The target is thiamine diphosphokinase from Bacillota: MKPAVLVTPLSQEIPHVDNADYIGVDAGCLQILEQGFPLAFGVGDFDSMDPKMLEKLKQRASLTIHPVQKNETDSELALRLCQEKGYSPLILTGGLHGRIDHTIANIRLLMYRYENLILWETSQKMYCLCQGKHTIQNQYKHISFFAIEDSIITLEGFLYPLHQYDLKPDDILTVSNSILNKQAQITIDRGKVLCIESNVR

The starting binder is a nanobody, numbered sequentially along its chain: QVQLVQSGGGLVQAGGSLRLSCAASVRNFRGYIAGWYRQAPGKQRELVADIVGTVDAYYADSGKGRFTISRDNAKNTVYLQMNRLKPEDTAVYYCHAENIWNPDDHAWGQGTQVTVSS

Structure prediction before any mutation:
């Protein structure tokens, strides 16, 4: 499936993702163009954008404009449209910046609504892992796991290994682990886990 | 405030080629939509082509297929390559740059005459 990179107004760096489409959320459309990526389409209310610039955007890409009074955020609408168009994974940039309540909302979308969502920034990323065996490359200094629901996990190739550990949603044991070599493996026998890779600190 | 200095232009026979250049005096040229307009005697100034970033070029029908716009953000310069020129392309060509984040930050170049003889 084709990846989608969703760029919000709070985005800083836009990742280069092979074979991806770049979708702008409000002013994120201008960031895509400025950073030299092709704009596939845009989503938002665009009410703070200069009308002349908005008309120029309309000449270049399809824009989905929704009303000021709304039941979903611009990011929620963009995610839903990308899911409906068959994109996977969904990579949202700028979703971990700004107000903490917005960040928590985005994390809840990741945990409970979009299993293929990645909240991405230059120095950190967040995603979900379902039941199965997953190989993780050593690309970030720290890696943390949180149970979304009661989970049984095995960590191999990490600084702090675990074997069939019963990870509960209130458990914080698996924070700030590290991958020892080139890669490591997490096996999830049951449950669902939030994974956070970070270079912050 | 952006300032634009044009170069290129002149007299050319039909079927010939010209390259127009426009250098901008800004720190972050990639944050500008930059392009070319032309104005023939007795006519309104019309868009020829513009570009945002390095990949999103737009061409008006009059030059589509014959003209190529490009930019070099390291040199703060936008180019218009005009091939297979026709007498109808005779006009004063103006570059234009507009900050995509601040529409009040825009400028026109001084203009350069392009004359295509039969």
């Amino acid at each position: 499936m084709k990846p989608a990179v969703l760029v919000t107004p709070l985005s800083q760096e836009i990742p280069h993702v092979d074979n991806a489409d770049y979708i702008g959320v409000d002013a994120g459309c201008l960031q895509i163009l400025e950073q030299g990526f092709p704009l596939a389409f845009g989503v938002g209310d665009f009410d703070s954008m200069d009308p002349k610039m908005l008309e120029k955007l309309k000449q270049r890409a399809s824009l989905t404009i929704h009303p000021v009074q709304k039941n979903e955020t611009d990011s929620e609408l963009a995610l839903r449209l990308c899911q409906e168009k068959g994109y996977s994974p969904l990579i949202l940039t700028g979703g971990l910046h700004g107000r903490i309540d917005h960040t928590i909302a985005n994390i809840r979308l990741l945990m409970y609504r979009y299993e293929n969502l990645i909240l991405w920034e230059t120095s950190q990323k967040m995603y979900c892992l379902c039941q199965g065996k997953h190989t993780i490359q050593n690309q970030y200094k720290h890696i943390s796991f949180f149970a979304i629901e009661d989970s049984i996990i095995t960590l191999e190739g990490f600084l702090y290994p675990l074997h069939q550990y019963d990870l509960k949603p209130d458990d914080i044991l698996t924070v700030s682990n590290s991958i020892l070599n080139k890669q490591a493996q997490i096996t999830i026998d049951r449950g669902k886990v939030l994974c956070i890779e970070s270079n912050v600190r | 405030q952006v300032q634009l200095v044009q170069s290129g232009g002149g007299l050319v026979q039909a079927g010939g080629s010209l390259r127009l250049s426009c250098a901008a005096s800004v720190r972050n040229f990639r944050g500008y939509i930059a392009g070319w307009y032309r104005q023939a005697p007795g006519k309104q100034r019309e868009l020829v082509a513009d570009i945002v970033g390095t990949v999103d070029a737009y061409y008006a029908d009059s030059g589509k297929g014959r003209f190529t716009i490009s930019r070099d953000n390291a040199k703060n310069t936008v180019y218009l390559q005009m091939n297979r020129l026709k007498p109808e392309d005779t006009a004063v060509y103006y570059c234009h740059a507009e900050n995509i984040w601040n529409p009040d930050d825009h400028a026109w170049g001084q203009g350069t005459q392009v004359t295509v003889s039969s």

All structures and effects described here are computed by a structure prediction model, not measured, and real binding may differ.

The first trial makes the mutation D56N in the binder's CDR2, and the modelled interface improves. Asp56 lies against target Leu33 and forms a salt bridge with target Arg60. Asn56 keeps the leucine contact but exchanges the salt bridge for hydrogen bonds to the backbone of Phe37 and Leu39 in a target loop, while binder Tyr58 comes to rest against Arg60. An amide can donate hydrogen bonds where a carboxylate cannot, which probably suits this stretch of backbone. The variant becomes the current lead.

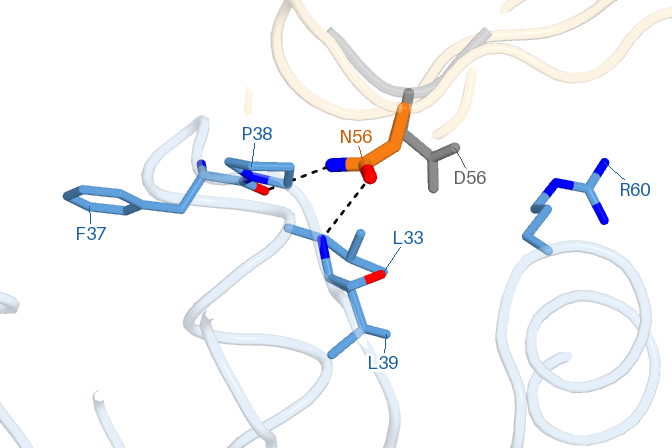
D56N with target Leu33, Phe37, Pro38, Leu39 and Arg60, showing the old side chain in gray, the new one in orange and target residues in blue. Dashes in these pictures mark polar contacts in a single prediction; the text counts only contacts that most of the models share.

R30S, in CDR1, leaves the modelled interface about as it was. The long arginine and the short serine each only graze target Glu34, which suggests that the arginine draws little benefit from the opposite charge nearby. The mutation is not kept.

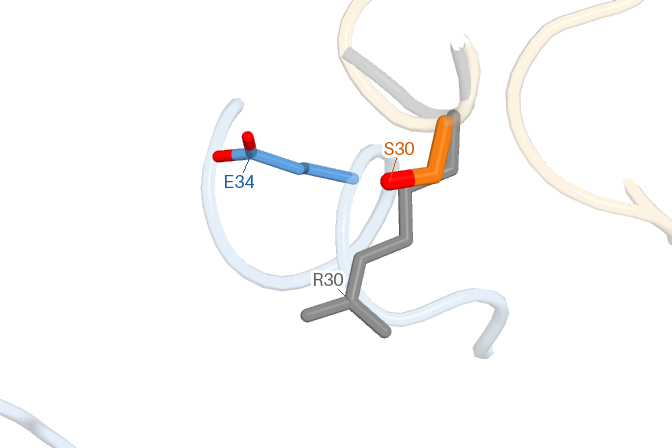
R30S beside target Glu34.

With G53D in CDR2, the design is about as likely to bind as the current lead, by the model. Gly53 has only marginal contact with target Leu33 and Gly36. Aspartate settles against Gly36, but binder Val55 loses its contact with target Phe37. The gain and loss along this loop may cancel, and the glycine stays.

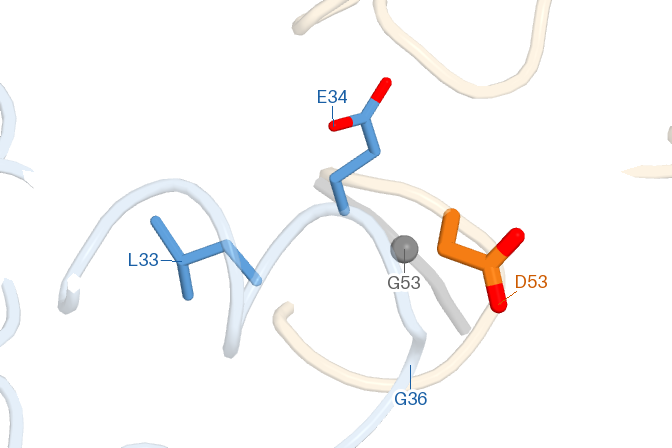
G53D with target Leu33, Glu34 and Gly36.

The next trial introduces P103T in CDR3, and the modelled interface improves. Proline rests against target Asp50 but has no hydrogen bond donor to offer. Threonine forms a hydrogen bond to that aspartate and also contacts Lys52 and Met53 in the adjoining target helix, while binder Glu98 gains a contact with Met53. A small side chain bearing both a hydroxyl and a methyl group seems well matched to this partly charged, partly nonpolar patch. P103T joins D56N in the current lead.

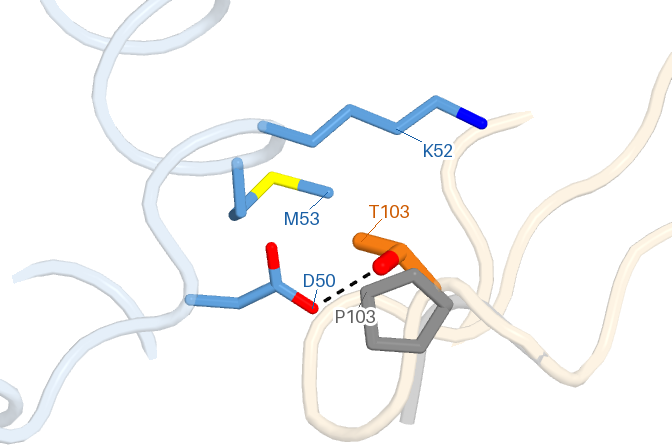
P103T with target Asp50, Lys52 and Met53.

E98I, also in CDR3, makes no appreciable difference to the predicted likelihood of binding. Isoleucine preserves the contact with target Met53 but gives up the glutamate's salt bridge to target Lys56. Binder Ile33 shifts from target Arg60 to Met53 and Lys56. Binder Arg30 gains a hydrogen bond to the backbone of target Glu34, while binder Asn28 and Asn56 each lose one. The new contacts may compensate for those lost, so the salt bridge appears replaceable. The current lead retains Glu98.

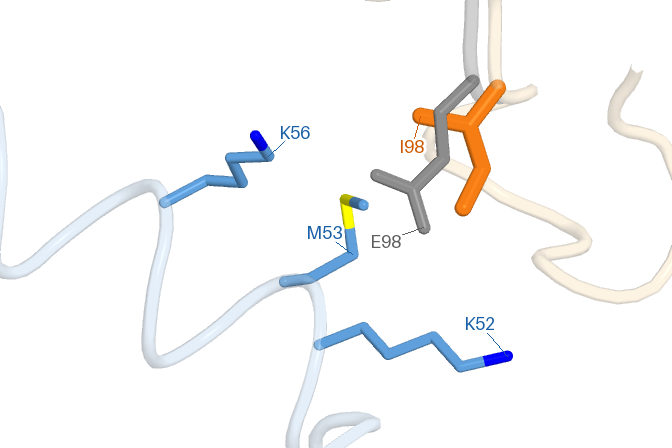
E98I with target Lys52, Met53 and Lys56.

Back in CDR1, R30N makes the design more likely to bind, by the model. Asparagine only brushes target Leu33 and Glu34, much as arginine brushed Glu34, so the contacts do not explain the gain. Nor is removal of the positive charge a sufficient reason, since serine brought no benefit. R30N is carried forward with D56N and P103T.

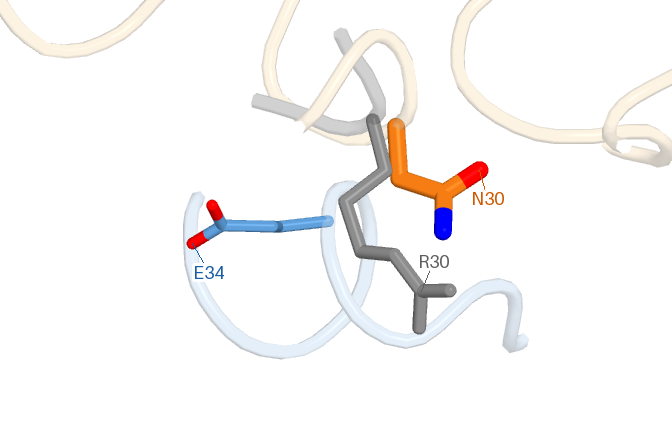
R30N beside target Glu34.

When Y58E is made in CDR2, the modelled interface deteriorates. Glutamate, like tyrosine, lies against target Arg60, but it forms no salt bridge despite the complementary charge. Binder Ile33 loses contact with Arg60, and binder Asn56 gains a backbone hydrogen bond to that arginine while losing its bond to target Leu39. A broad aromatic ring may be a better partner for an arginine already paired with the binder's own Asp50. Tyr58 is retained.

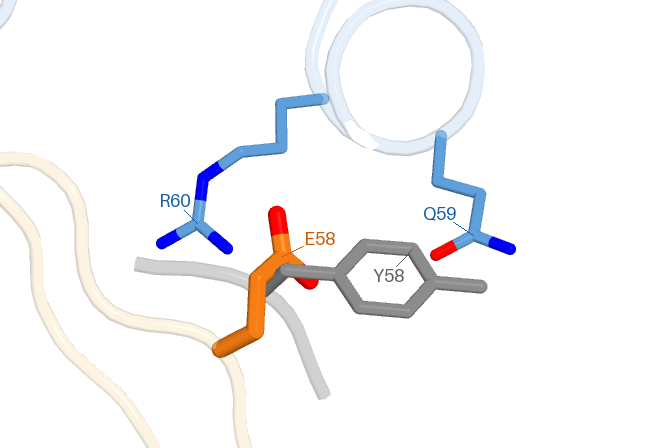
Y58E with target Gln59 and Arg60.

The CDR3 mutation W101T leaves the design less likely to bind, by the model. Tryptophan covers Leu30 and Gln31 on a target helix and donates a hydrogen bond to target Glu34. Threonine still reaches Leu30 and bonds to Glu34, but Gln31 is lost. Several CDR1 contacts rearrange, and binder Val55 parts from target Phe37. The hydrogen bond alone apparently cannot stand in for the large indole surface, and the mutation is dropped.

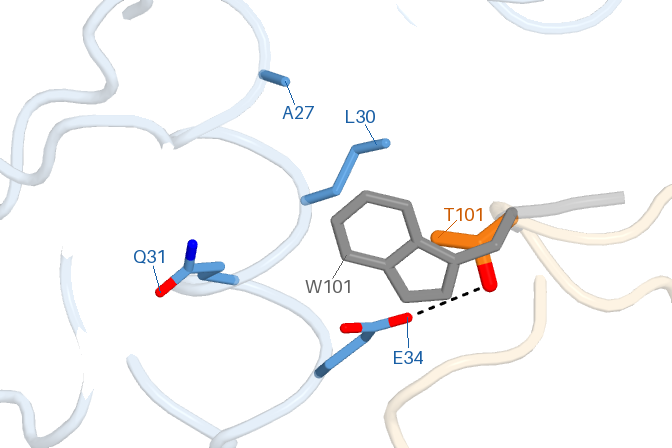
W101T with target Ala27, Leu30, Gln31 and Glu34.

T103I is tried next in CDR3, and the modelled interface deteriorates. Isoleucine is branched like threonine and still touches target Asp50 and Lys52, but it loses both the hydrogen bond to Asp50 and the contact with target Met53. With no other contacts changing, this points to threonine's hydroxyl, its smaller size, or both. Thr103 stays.

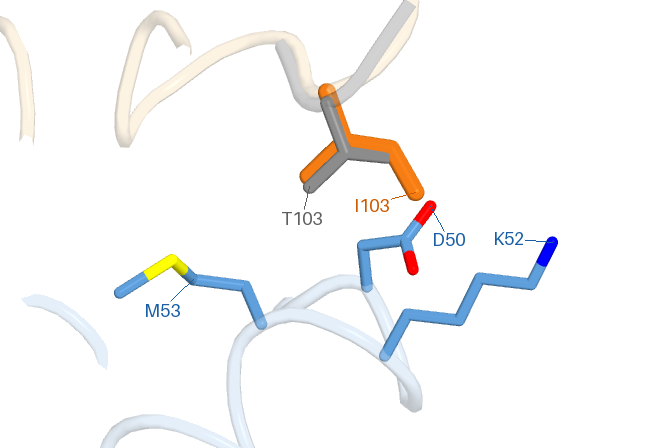
T103I with target Asp50, Lys52 and Met53.

With N99L in CDR3, the modelled interface deteriorates sharply. Neither residue makes more than glancing contact with target Met53. Elsewhere, binder Thr103 loses target Lys52, while binder Tyr58 and Ile100 gain contacts with target Gln59 and Glu34, respectively. These shifts do not account for so large an effect. Asn99 may help to shape CDR3, and it remains in the current lead.

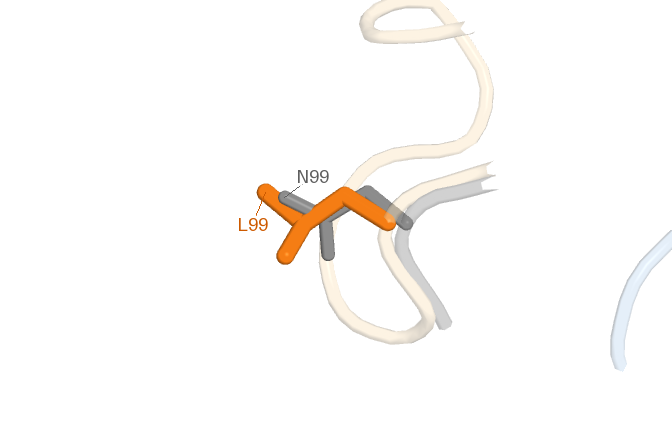
N99L, with no target residue close enough to be drawn.

Y58N, in CDR2, gives a design that the model finds less likely to bind. Where tyrosine leans on target Arg60, the shorter asparagine scarcely reaches it or the neighbouring Gln59. As with Y58E, binder Ile33 loses Arg60 and binder Asn56 gains a backbone hydrogen bond to it. A charged and a neutral replacement have now both fallen short, which strengthens the inference that the ring matters. The current lead is unchanged.

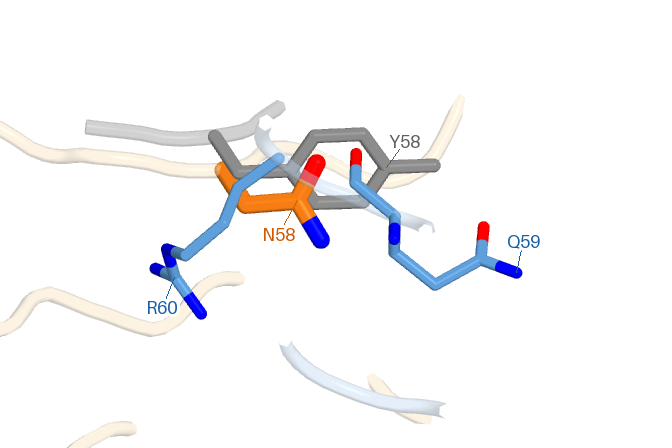
Y58N with target Gln59 and Arg60.

The CDR3 mutation T103D causes the modelled interface to deteriorate. Threonine's hydrogen bond and close contacts give way to a carboxylate near target Asp50, and the two negative charges probably repel. Changes spread to the other binder loops, with Val55 losing target Phe37 and Asn56 losing target Leu33, although CDR1 picks up some contacts. The mutation is set aside.

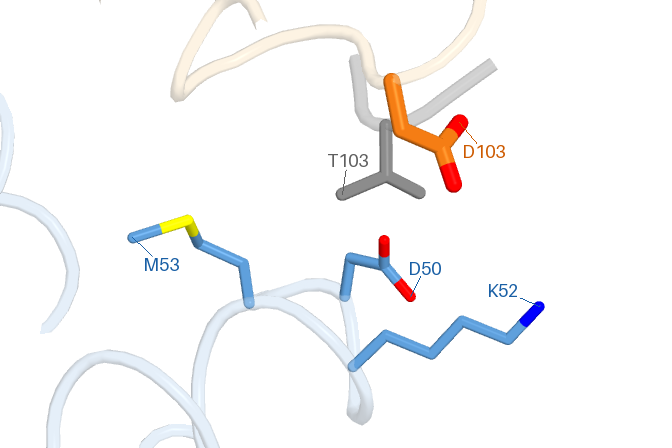
T103D with target Asp50, Lys52 and Met53.

At the same position, T103L makes binding less likely, by the model. Leucine behaves much like isoleucine, touching target Asp50 and Lys52 without the hydrogen bond or the Met53 contact. Binder Ile33 also loses target Arg60. Added hydrophobic bulk, however it is branched, seems a poor substitute for the hydroxyl, and threonine is kept.

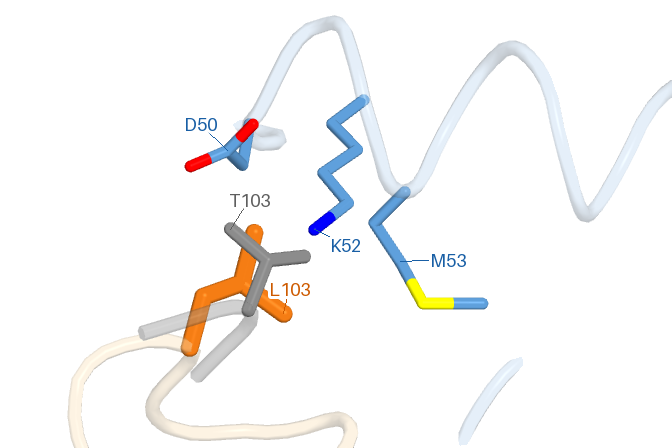
T103L with target Asp50, Lys52 and Met53.

T103K follows, and the design becomes far less likely to bind, by the model. Lysine could in principle pair with target Asp50, but it hardly meets that residue and reproduces none of threonine's close contacts. Binder Tyr58 gains target Gln59, while binder Ile33 loses Arg60. The side chain may be too long for the site, and its charge may be unwelcome near target Lys52. It is not adopted.

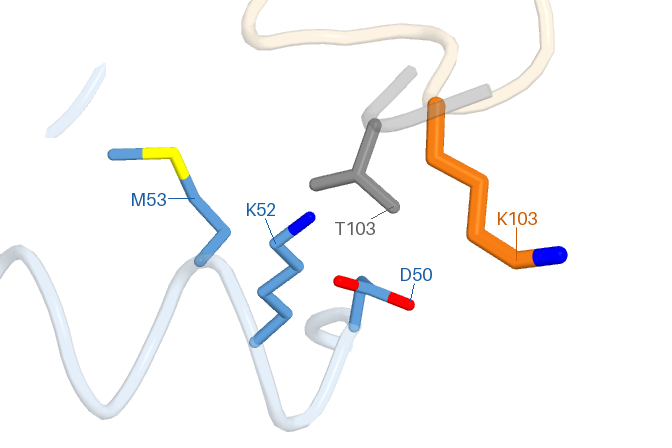
T103K with target Asp50, Lys52 and Met53.

Under the CDR3 mutation I100T, the modelled interface deteriorates greatly. Isoleucine spans target Leu30 and Met53, nonpolar residues on two separate helical stretches, whereas threonine holds only Met53. CDR1 gains some contacts, but CDR2 loosens: Val55 loses target Phe37, and Asn56 loses both target Leu33 and its hydrogen bond to the Phe37 backbone. Ile100 probably acts as a hydrophobic anchor that positions the rest of the binder, and it is retained.

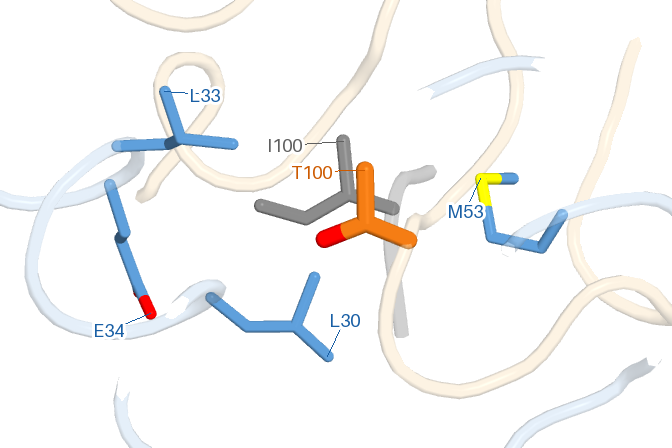
I100T with target Leu30, Leu33, Glu34 and Met53.

Next to it in CDR3, W101Y makes the design much less likely to bind, by the model. Tyrosine keeps the contact with target Leu30 and the hydrogen bond to target Glu34, but lies against Glu34 instead of Gln31. Binder Asn30 also gains Glu34, while binder Ile33 and Thr103 lose target Arg60 and Lys52, respectively. Both replacements for tryptophan forfeit Gln31, suggesting that the shape of the indole matters, though the contacts leave unclear why tyrosine costs more than threonine. Trp101 stays.

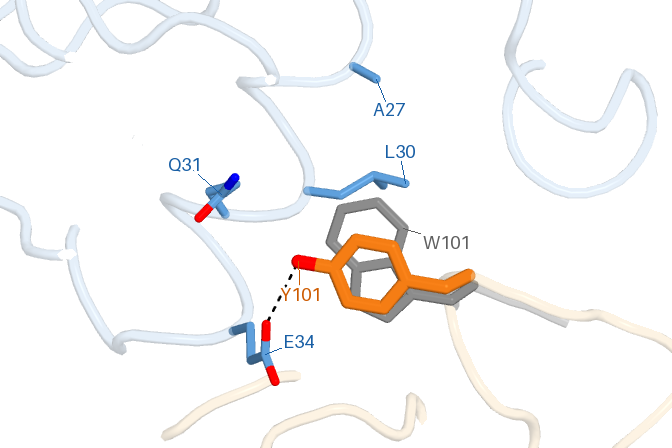
W101Y with target Ala27, Leu30, Gln31 and Glu34.

The best design overall carries R30N, D56N and P103T. By the model it is far more likely to bind than the starting nanobody, and its interface is predicted with confidence.

Its sequence is: QVQLVQSGGGLVQAGGSLRLSCAASVRNFNGYIAGWYRQAPGKQRELVADIVGTVNAYYADSGKGRFTISRDNAKNTVYLQMNRLKPEDTAVYYCHAENIWNTDDHAWGQGTQVTVSS

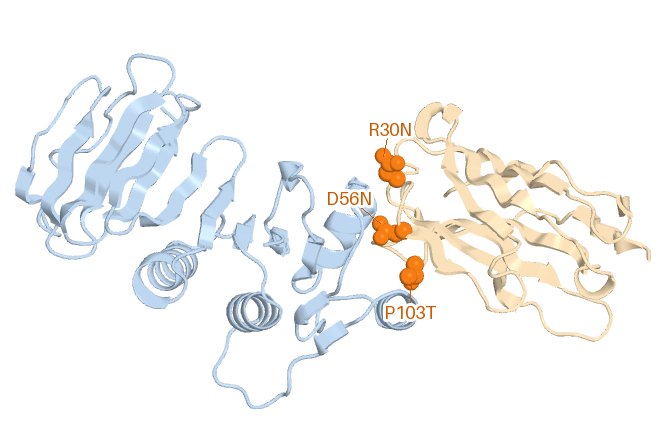
The whole final complex, with the target in pale blue, the binder in pale orange and the side chains that differ from the start as orange spheres.

Against this target, the predictions favor a CDR3 with hydrophobic Ile100 bridging target Leu30 and Met53, and Trp101 covering Leu30 and Gln31 while bonding to Glu34. They also favor small, neutral hydrogen bond donors at two places: Thr103 facing target Asp50, and Asn56 facing the backbone of target Phe37 and Leu39. Target Arg60 is best served by the ring of binder Tyr58, alongside binder Ile33 and a salt bridge from binder Asp50. Binder Val52 and Val55 add nonpolar contact with target Leu33, Phe37 and Pro38, although these valines, like Ile33 and Asp50, were never varied. Asparagine is preferred at binder positions 30 and 99, for reasons the contacts do not reveal.

The predictions disfavor making binder position 100 polar, shrinking the aromatic residues at 58 and 101, placing leucine at 99, or putting a larger hydrophobic or a charged side chain at 103. An opposite charge near a charged target residue brings no predicted benefit at 58 or 103, where shape and hydrogen bonding appear to count for more.